Student: The target is an FHA domain-containing protein from Variovorax, possibly just one domain of it.

Target sequence: MHRLIVMTKSGTPRLIALQAGRTRIGRDANNAVVLDSVKVSRSHAEIDATRGAAVLVDLGSSNGTRVNGRKVRWQALKHRDLIALGDVELRFLADGSGRTDMATLSLAVDSRTGSLERAAFARVLTPGR

The starting minibinder, 81 residues long: MSKEDKEEILKELQDLMLEYLVVLKKNGIIPAPDGDINSLEFYTELYDIVIKNESKIAKEQLKEFKNLFFYFEKMVKELSQ

Folding the sequences together gives this model.
């Protein structure tokens, strides 16, 4: 199940499970995900997961929709993409994604610290990906 | 929000911060943190190293890391209740 972490400076981050299908996001109380900010449009964006993969679509928002700092009309979402709707940030977590790949991280970090961290990271990695 | 949800958010924040070990290496920043990546202290040490070396890190990466740590601290506080 795909998930969102909703991050606001004034509140505590929230974890939201995305159901299959379309999830409308905005300030209006009728949205599936309601964001309490005047900088968010009433019907701001929609995440379409009807085919498993998640596609973010801007619904004609006043302040735009950004993914990883780039304004988009739509975007196929990848695990850990950072979505900005006005001043509200959401972190997208793809279904079936595990922790950071220790093999890839270990190849990027060398020296004594890299070796010690590889051992520590190996204990926290899940066998499946 | 359940305790399990809070723990999942904290885990994801930690994983996002761990990717900054690559940023430290790419910017020649040594020493890197060592110890248990499951401990909260690892992430405060990582933060301290990043801040100490902020002039060597791209402004956008520094901004992102500071935001991650801000939310990390919030989640640690929530889980301590």
């Amino acid at each position: 199940m795909h998930r969102l972490i909703v991050m606001t400076k004034s509140g505590t981050p929230r974890l939201i499970a995305l159901q299959a299908g379309r999830t409308r996001i905005g300030r209006d109380a009728n949205n599936a995900v309601v964001l309490d900010s005047v900088k968010v449009s009433r019907s701001h964006a929609e995440i379409d997961a009807t085919r498993g993969a998640a596609v973010l679509v801007d619904l004609g928002s006043s302040n735009g929709t950004r993914v990883n700092g780039r304004k988009v009309r739509w975007q196929a979402l990848k695990h850990r993409d950072l979505i900005a709707l006005g001043d509200v940030e959401l972190r997208f977590l793809a279904d079936g994604s595990g922790r950071t790949d220790m093999a890839t991280l270990s190849l990027a970090v060398d020296s004594r610290t890299g070796s010690l961290e590889r051992a520590a990271f190996a204990r926290v990695l899940t066998p499946g990906r | 929000m359940s305790k399990e949800d809070k723990e999942e958010i904290l885990k994801e924040l930690q994983d996002l911060m761990l990717e900054y070990l690559v940023v430290l290496k790419k910017n020649g920043i040594i020493p890197a943190p060592d110890g248990d990546i499951n401990s909260l202290e690892f992430y405060t040490e990582l933060y301290d190293i990043v801040i100490k070396n902020e002039s060597k890190i791209a402004k956008e990466q520094l901004k992102e890391f500071k935001n991650l740590f801000f939310y990390f601290e919030k989640m640690v506080k929530e889980l301590s209740q």

Where does it sit on the target?

Tutor: Binder helix 1 lies across the target's strands, meeting nonpolar I5, L15 and L93 amid the positive charges of R3, R80 and R91. Binder helix 3 follows the target loop from T8 to P13. All structures and outcomes here come from computation, not measurement.

Student: In helix 1, binder E8 forms a salt bridge with target R3 and touches L15. In helix 3, E78 hydrogen-bonds to target T12. Will E8→F/E78→K let the binder engage more strongly?

Tutor: No, far less strongly, the prediction says. No reliable bound arrangement emerges, so contacts cannot tell us which substitution is responsible.

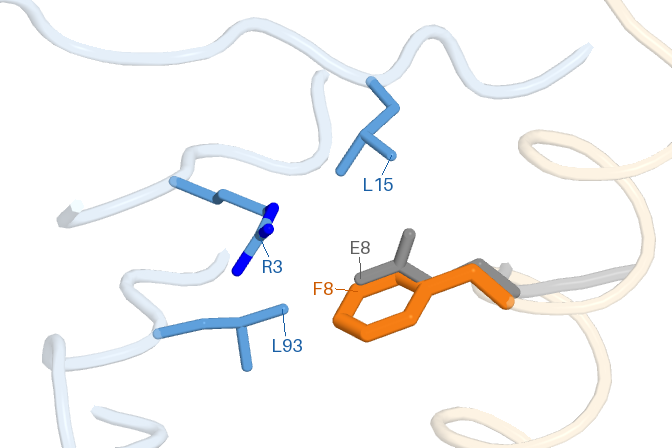
E8→F beside target R3, L15 and L93, with the old side chain gray, the new one orange and target residues blue. The close-ups each come from a single predicted structure, whose polar contacts are dashed; the description keeps to bonds found in a majority of the models.

Student: In the binder's loops, M1 rests on target R14 and D34 grazes target R112. Assess whether M1→W/D34→I damages binding.

Tutor: It does; predicted binding suffers. The binder shifts, W1 meets target T12 instead, and I34 finds no lasting partner. The bulky ring may fit poorly, but either substitution could be at fault.

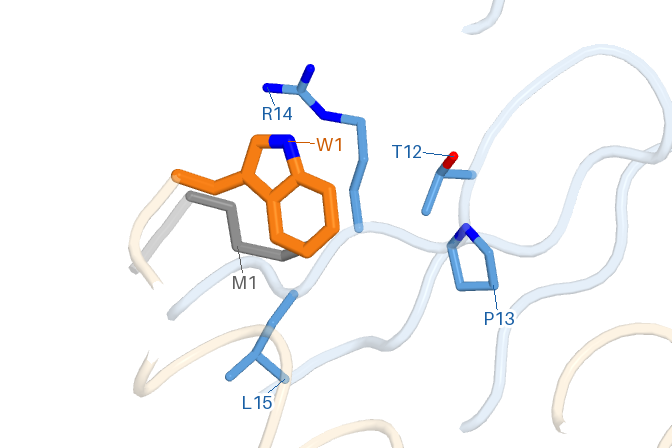
M1→W beside target T12, P13, R14 and L15.

Student: Binder M1 touches target R14, and E64 in helix 3 pairs with target R91. I'm deciding whether to order M1→Q/E64→N. Does it bind better or worse?

Tutor: Better; modelled binding improves, and this candidate becomes the baseline. Q1 keeps target R14 and adds L15, hydrogen-bonding to its backbone as methionine's side chain cannot. N64 gives up the salt bridge and only brushes target L82, while binder E78 loses its bond to target T12. The new backbone bond may outweigh those losses, though neither substitution is isolated here.

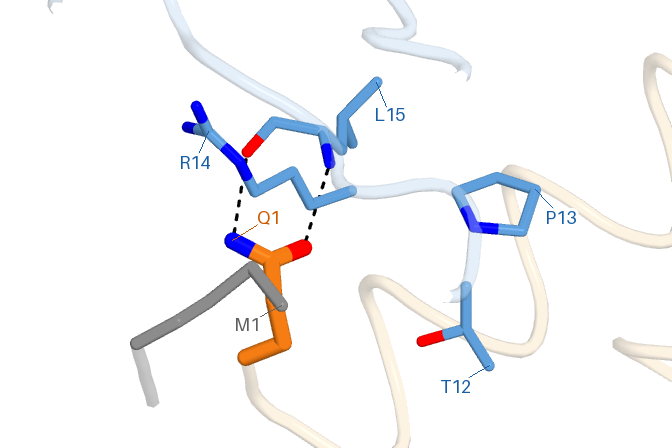
M1→Q beside target T12, P13, R14 and L15.

Student: Binder L10 in helix 1 has no stable target contact, and N67 in helix 3 now skims target E89. Does L10→A/N67→Q impair binding?

Tutor: Yes, predicted binding is severely impaired. Both positions keep much the same contacts, but the binder moves and its K74 loses backbone bonds to target K9 and G11. The harm may be indirect.

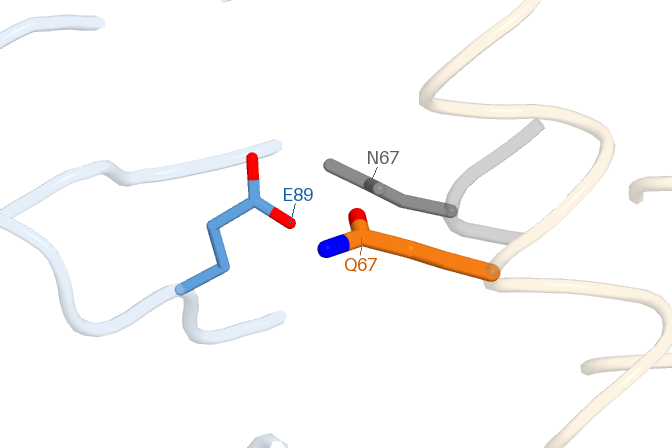
N67→Q beside target E89.

Student: Binder Q1 holds target R14 and L15, while E7 in helix 1 has no regular partner. Does Q1→M/E7→K strengthen or weaken the complex?

Tutor: It greatly weakens the modelled complex. M1 retains only target R14, and K7 gains nothing. Losing the backbone bond to target L15 is a plausible cause.

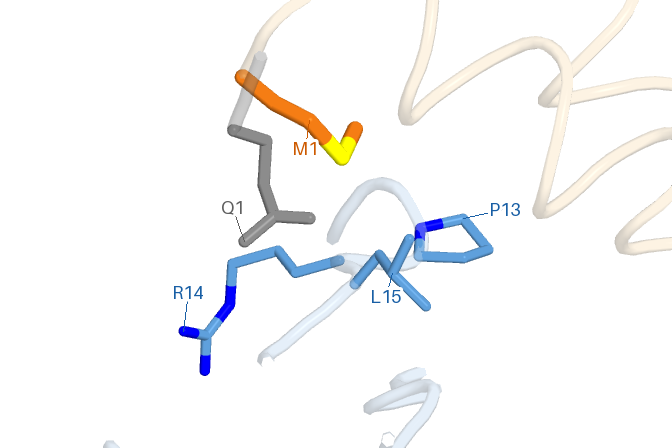
Q1→M beside target P13, R14 and L15, with the old binder overlaid on the new pose.

Student: I'm worried that E7→K alone might wreck binding, even though E7 holds nothing on the target. Should I be?

Tutor: No, it is predicted to leave binding about the same, and the baseline stays. K7 remains unengaged. That points to Q1→M in the previous candidate, and supports glutamine's value there.

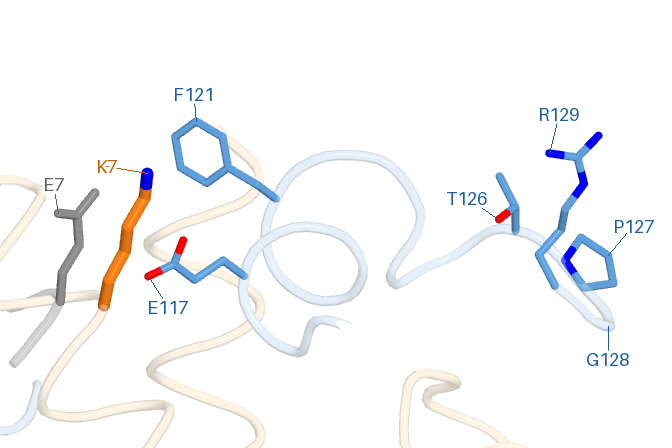
E7→K with target E117, F121 and T126 through R129.

Student: Binder L18 in helix 1 leans on target L105, and F70 in helix 3 grazes target K9. Will L18→A/F70→Y give a stronger grip?

Tutor: No, the expected grip is about as strong, so neither is kept. A18 still reaches target L105, and Y70 bonds to target K9's backbone. Binder V22 and K74 also pick up target L125 and T12, respectively. Extra contacts need not bring a gain.

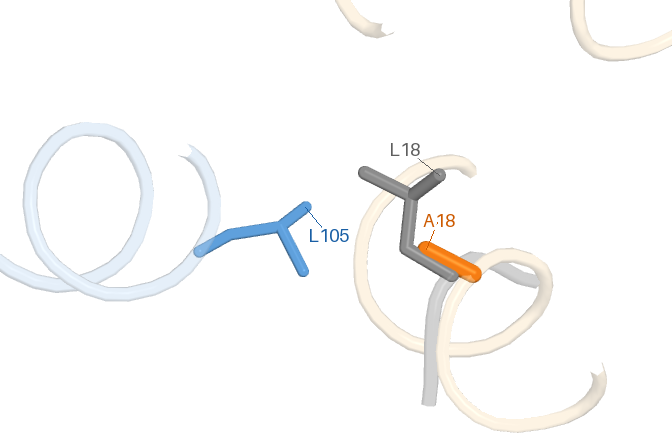
L18→A beside target L105, with the old binder overlaid on the new pose.

Student: Binder E12 in helix 1 lies against target I5 and L93 and forms a salt bridge with R80. Assess whether E12→P damages binding.

Tutor: It does; computed binding suffers badly, with no convincing placement left. Proline removes the charge and lacks the backbone NH a helix needs, so both the bridge and the helix probably suffer.

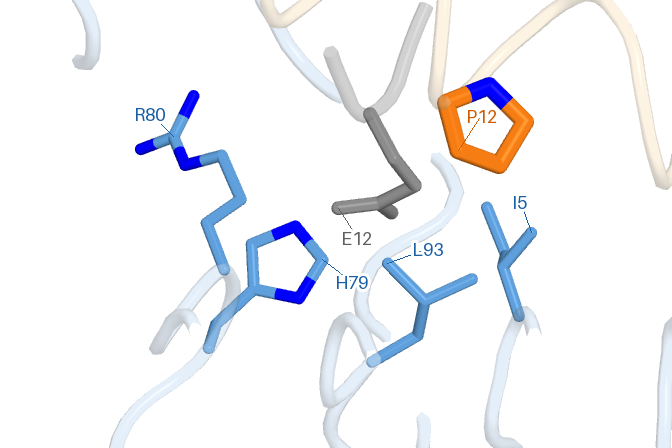
E12→P beside target I5, H79, R80 and L93.

Student: Two binder lysines bond to target backbone: K25 in helix 1 to A108, and K74 in helix 3 to K9 and G11. Would K25→R/K74→S bind better or worse than the baseline?

Tutor: Worse; predicted binding drops. R25 has no lasting contact and S74 only brushes target T12, though binder M75 and E78 now engage that threonine. Serine is probably too short to replace lysine's bonds, but both substitutions remove contacts.

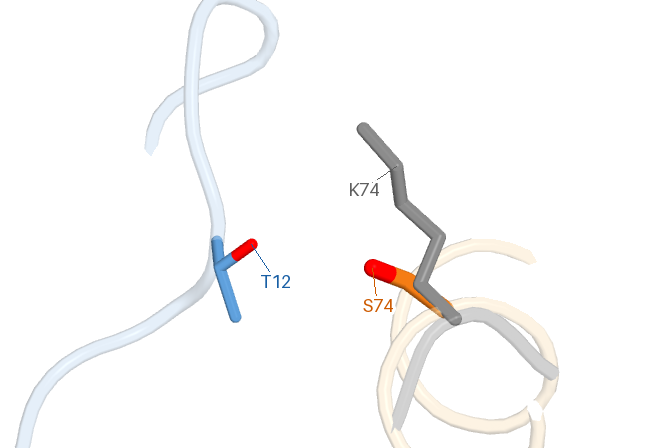
K74→S beside target T12, with the old binder overlaid on the new pose.

Student: Binder L10 lacks a target partner, and loop residue I37 lightly touches target M102, S106, V109, F121 and L125. Does L10→V/I37→Q impair binding?

Tutor: No; modelled binding is left intact, and the baseline stands. Q37 lets those contacts go, while binder K74 gains target T12. Such glancing contacts seem to contribute little.

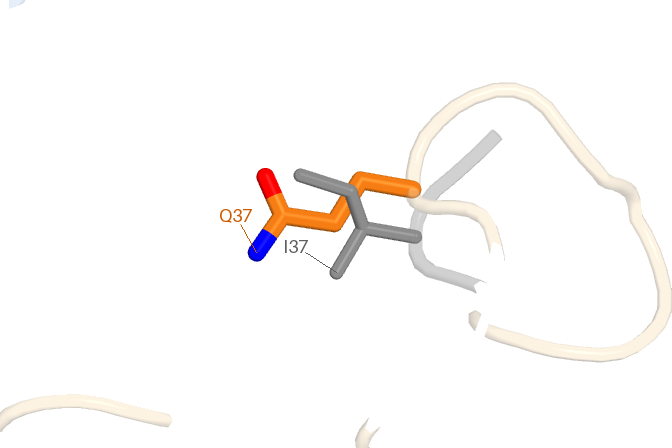
I37→Q, with the old binder overlaid on the new pose and no target residue near enough to draw.

Student: Binder Q1 bonds to target L15, and F72 in helix 3 rests on target L125. Does Q1→E/F72→N strengthen or weaken the complex?

Tutor: It weakens it sharply in the prediction, leaving no dependable arrangement. Glutamate cannot donate a hydrogen bond as glutamine does, and asparagine sacrifices a large nonpolar ring. Either could matter.

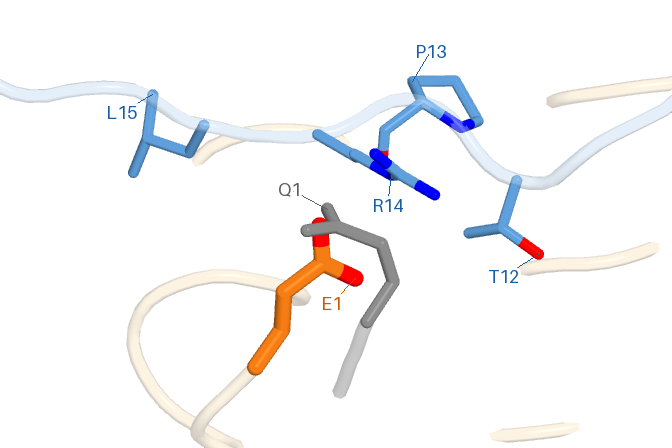
Q1→E beside target T12, P13, R14 and L15.

Student: Binder Y71 in helix 3 nestles against target M7, T8 and P13. Should I worry about Y71→S?

Tutor: Yes, binding is predicted to worsen greatly. S71 hardly reaches target M7 and P13, and firmer contacts from binder N64 and N67 to target L82 and E89 don't compensate. This patch appears to need the ring's broad surface.

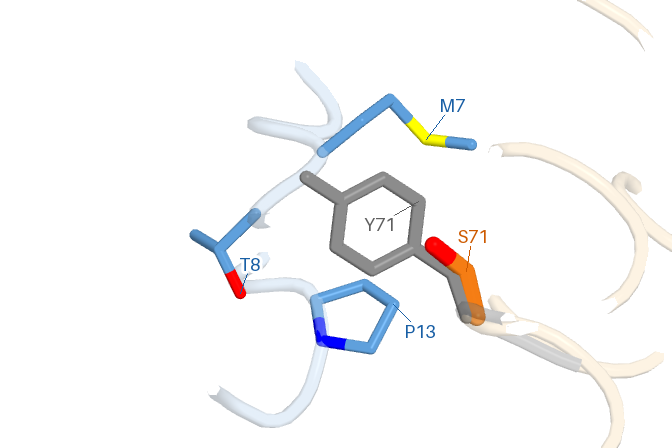
Y71→S beside target M7, T8 and P13, with the old binder overlaid on the new pose.

Student: Binder D5 in helix 1 touches target L15. Will D5→S make the binder engage more strongly?

Tutor: No, less strongly, as modelled. S5 still touches target L15, and binder D15 gains a backbone bond to target T100. The contacts don't explain the decline.

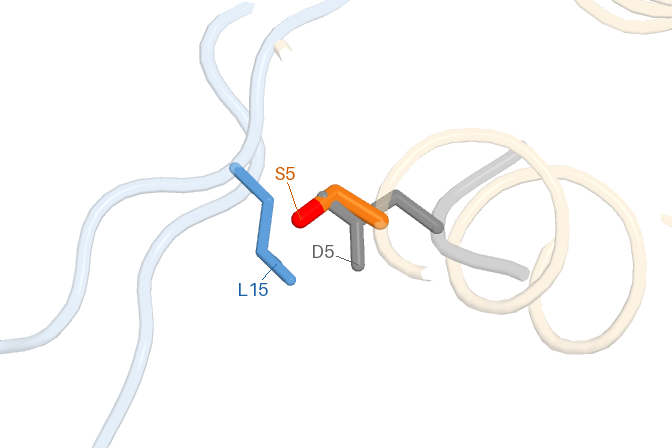
D5→S beside target L15.

Student: At that same contact with target L15, assess whether D5→A damages binding.

Tutor: It doesn't; predicted binding is stable, and D5 stays. A5 keeps the contact, while binder V22 and I37 settle on target A108 and S106. The charge therefore looks dispensable. Serine's trouble may be that it favors a helix less than alanine does.

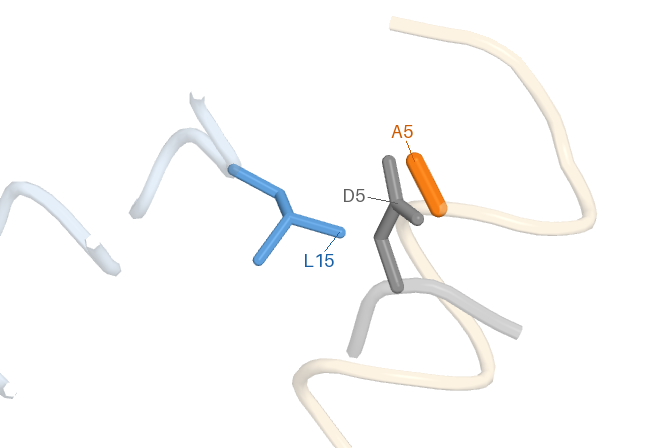
D5→A beside target L15.

Student: Binder E8 still pairs with target R3 and touches L15. If I order E8→F alone, should it bind better or worse than the baseline?

Tutor: Better; computed binding improves, making this the new baseline. F8 trades the salt bridge for packing against target R3, L15 and L93. The ring likely suits the leucines and arginine's nonpolar stem. This casts suspicion on E78→K in the first candidate, although the baseline differs too.

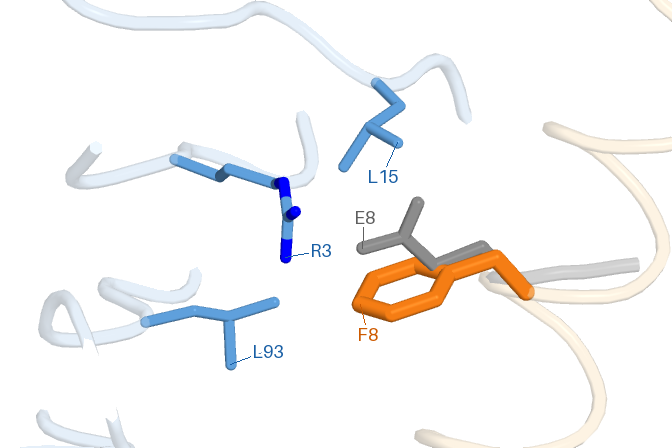
E8→F beside target R3, L15 and L93, with the old binder overlaid on the new pose.

Student: Next along the helix, binder I9 fits against target I5, P13, R14 and L15. Does I9→L impair binding?

Tutor: Yes, expected binding is heavily impaired. L9 loses target L15, binder E12 leaves target I5, and binder N67 and K74 lose bonds to target K9. New contacts with target T8 and T12 don't make up for it. Leucine is the same size, so isoleucine's branching probably sets how the binder seats.

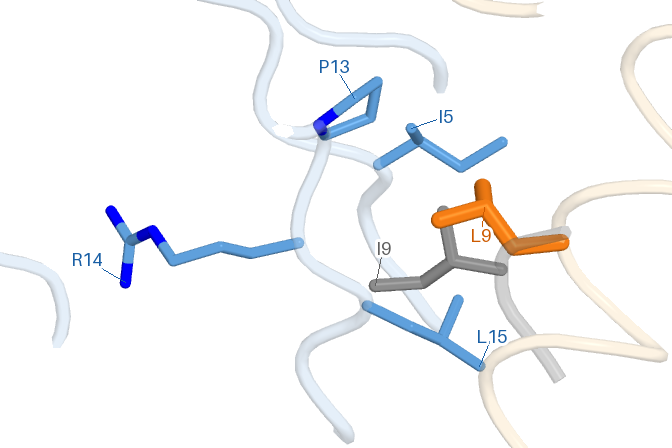
I9→L beside target I5, P13, R14 and L15.

Student: In helix 3, binder E60 skims target G69, and F72 now has no consistent target contact. Does E60→Y/F72→Y strengthen or weaken the complex?

Tutor: It strengthens the predicted complex, and both substitutions enter the baseline. Y60 lies on target N68 and G69 and bonds to G69's backbone, while Y72 stays unengaged. Tyrosine's ring and hydroxyl plausibly suit that loop, but no candidate separates the two substitutions.

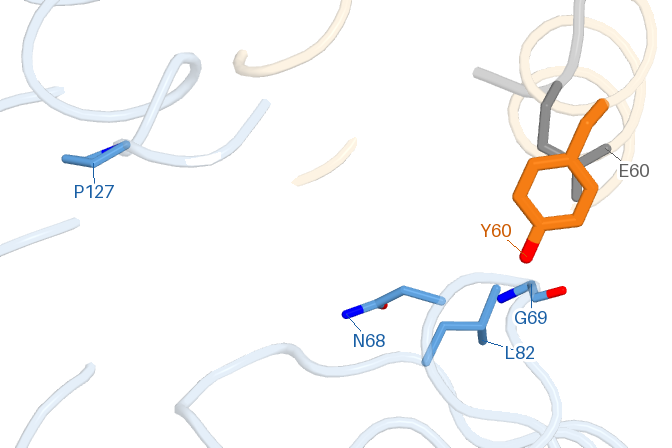
E60→Y with target N68, G69, L82 and P127.

Student: Binder E12 meets target I5, L93 and R80, while binder K74 bonds to target K9 and G11 and touches T12. Might E12→R/K74→N wreck binding?

Tutor: Yes, binding is predicted to be far worse, without a trustworthy placement. Arginine would face positive target R80, and asparagine may fall short of the loop. Their shares of the damage are unknown.

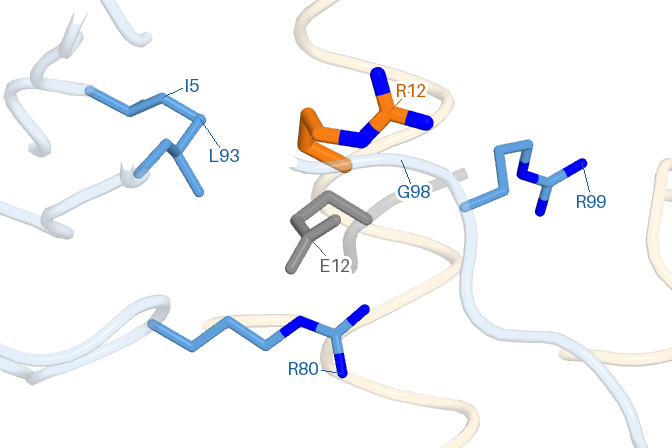
E12→R with target I5, R80, L93, G98 and R99.

Student: In helix 1, binder K25 now forms a salt bridge with target E117, and binder K26 rests on target F121. Will K25→S/K26→D give stronger engagement?

Tutor: No, much weaker by prediction. The binder shifts, and neither new residue holds the target. Lost reach and lost positive charge are both plausible causes.

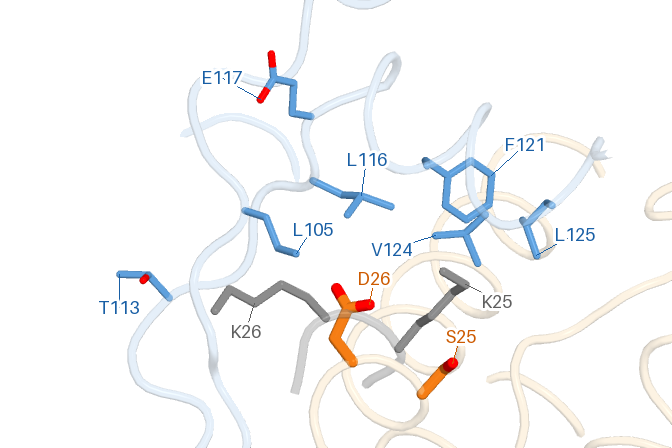
K25→S/K26→D with target residues including L105, E117, F121 and L125.

Student: Which design comes out best overall?

Tutor: The one carrying M1→Q/E8→F/E60→Y/E64→N/F72→Y. It is predicted to bind far better than the start, with a confidently modelled interface.

Its sequence: QSKEDKEFILKELQDLMLEYLVVLKKNGIIPAPDGDINSLEFYTELYDIVIKNESKIAKYQLKNFKNLFFYYEKMVKELSQ

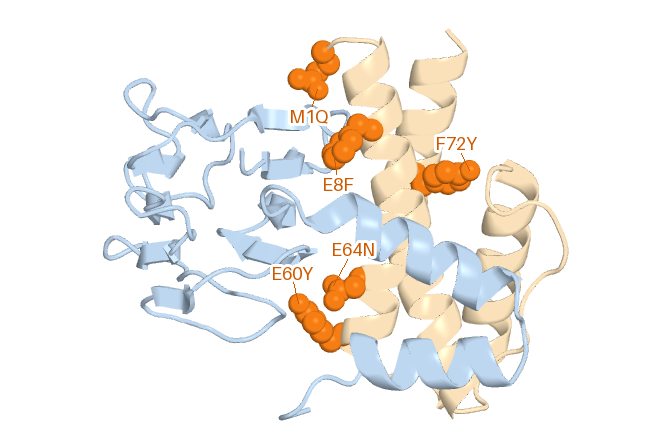
The whole final complex, with the target pale blue, the binder pale orange and side chains that differ from the start as orange spheres.

Student: So what does this target want from a binder?

Tutor: The predictions favor closely fitted nonpolar side chains over the target's strands: binder F8 against target R3, L15 and L93, with isoleucine beside it at position 9. They favor a hydrogen-bond donor, binder Q1, at the backbone of target L15. Acids suit target R80, which pairs with binder E12, D15 and E19, though only E12 is varied here. Farther along, binder K25 and K26 offer long, positive side chains to target E117 and F121.

On helix 3, the predictions favor aromatic Y71 against target M7, T8 and P13. With less certainty, since the substitutions come in pairs, they favor binder K74 reaching the backbone of target K9 and G11, and binder Y60 on target N68 and G69.

They argue against leucine at binder position 9, proline at 12, and serine at 5 or 71. Paired substitutions also caution against a positive charge at 12, replacing Q1, or shortening the interface lysines.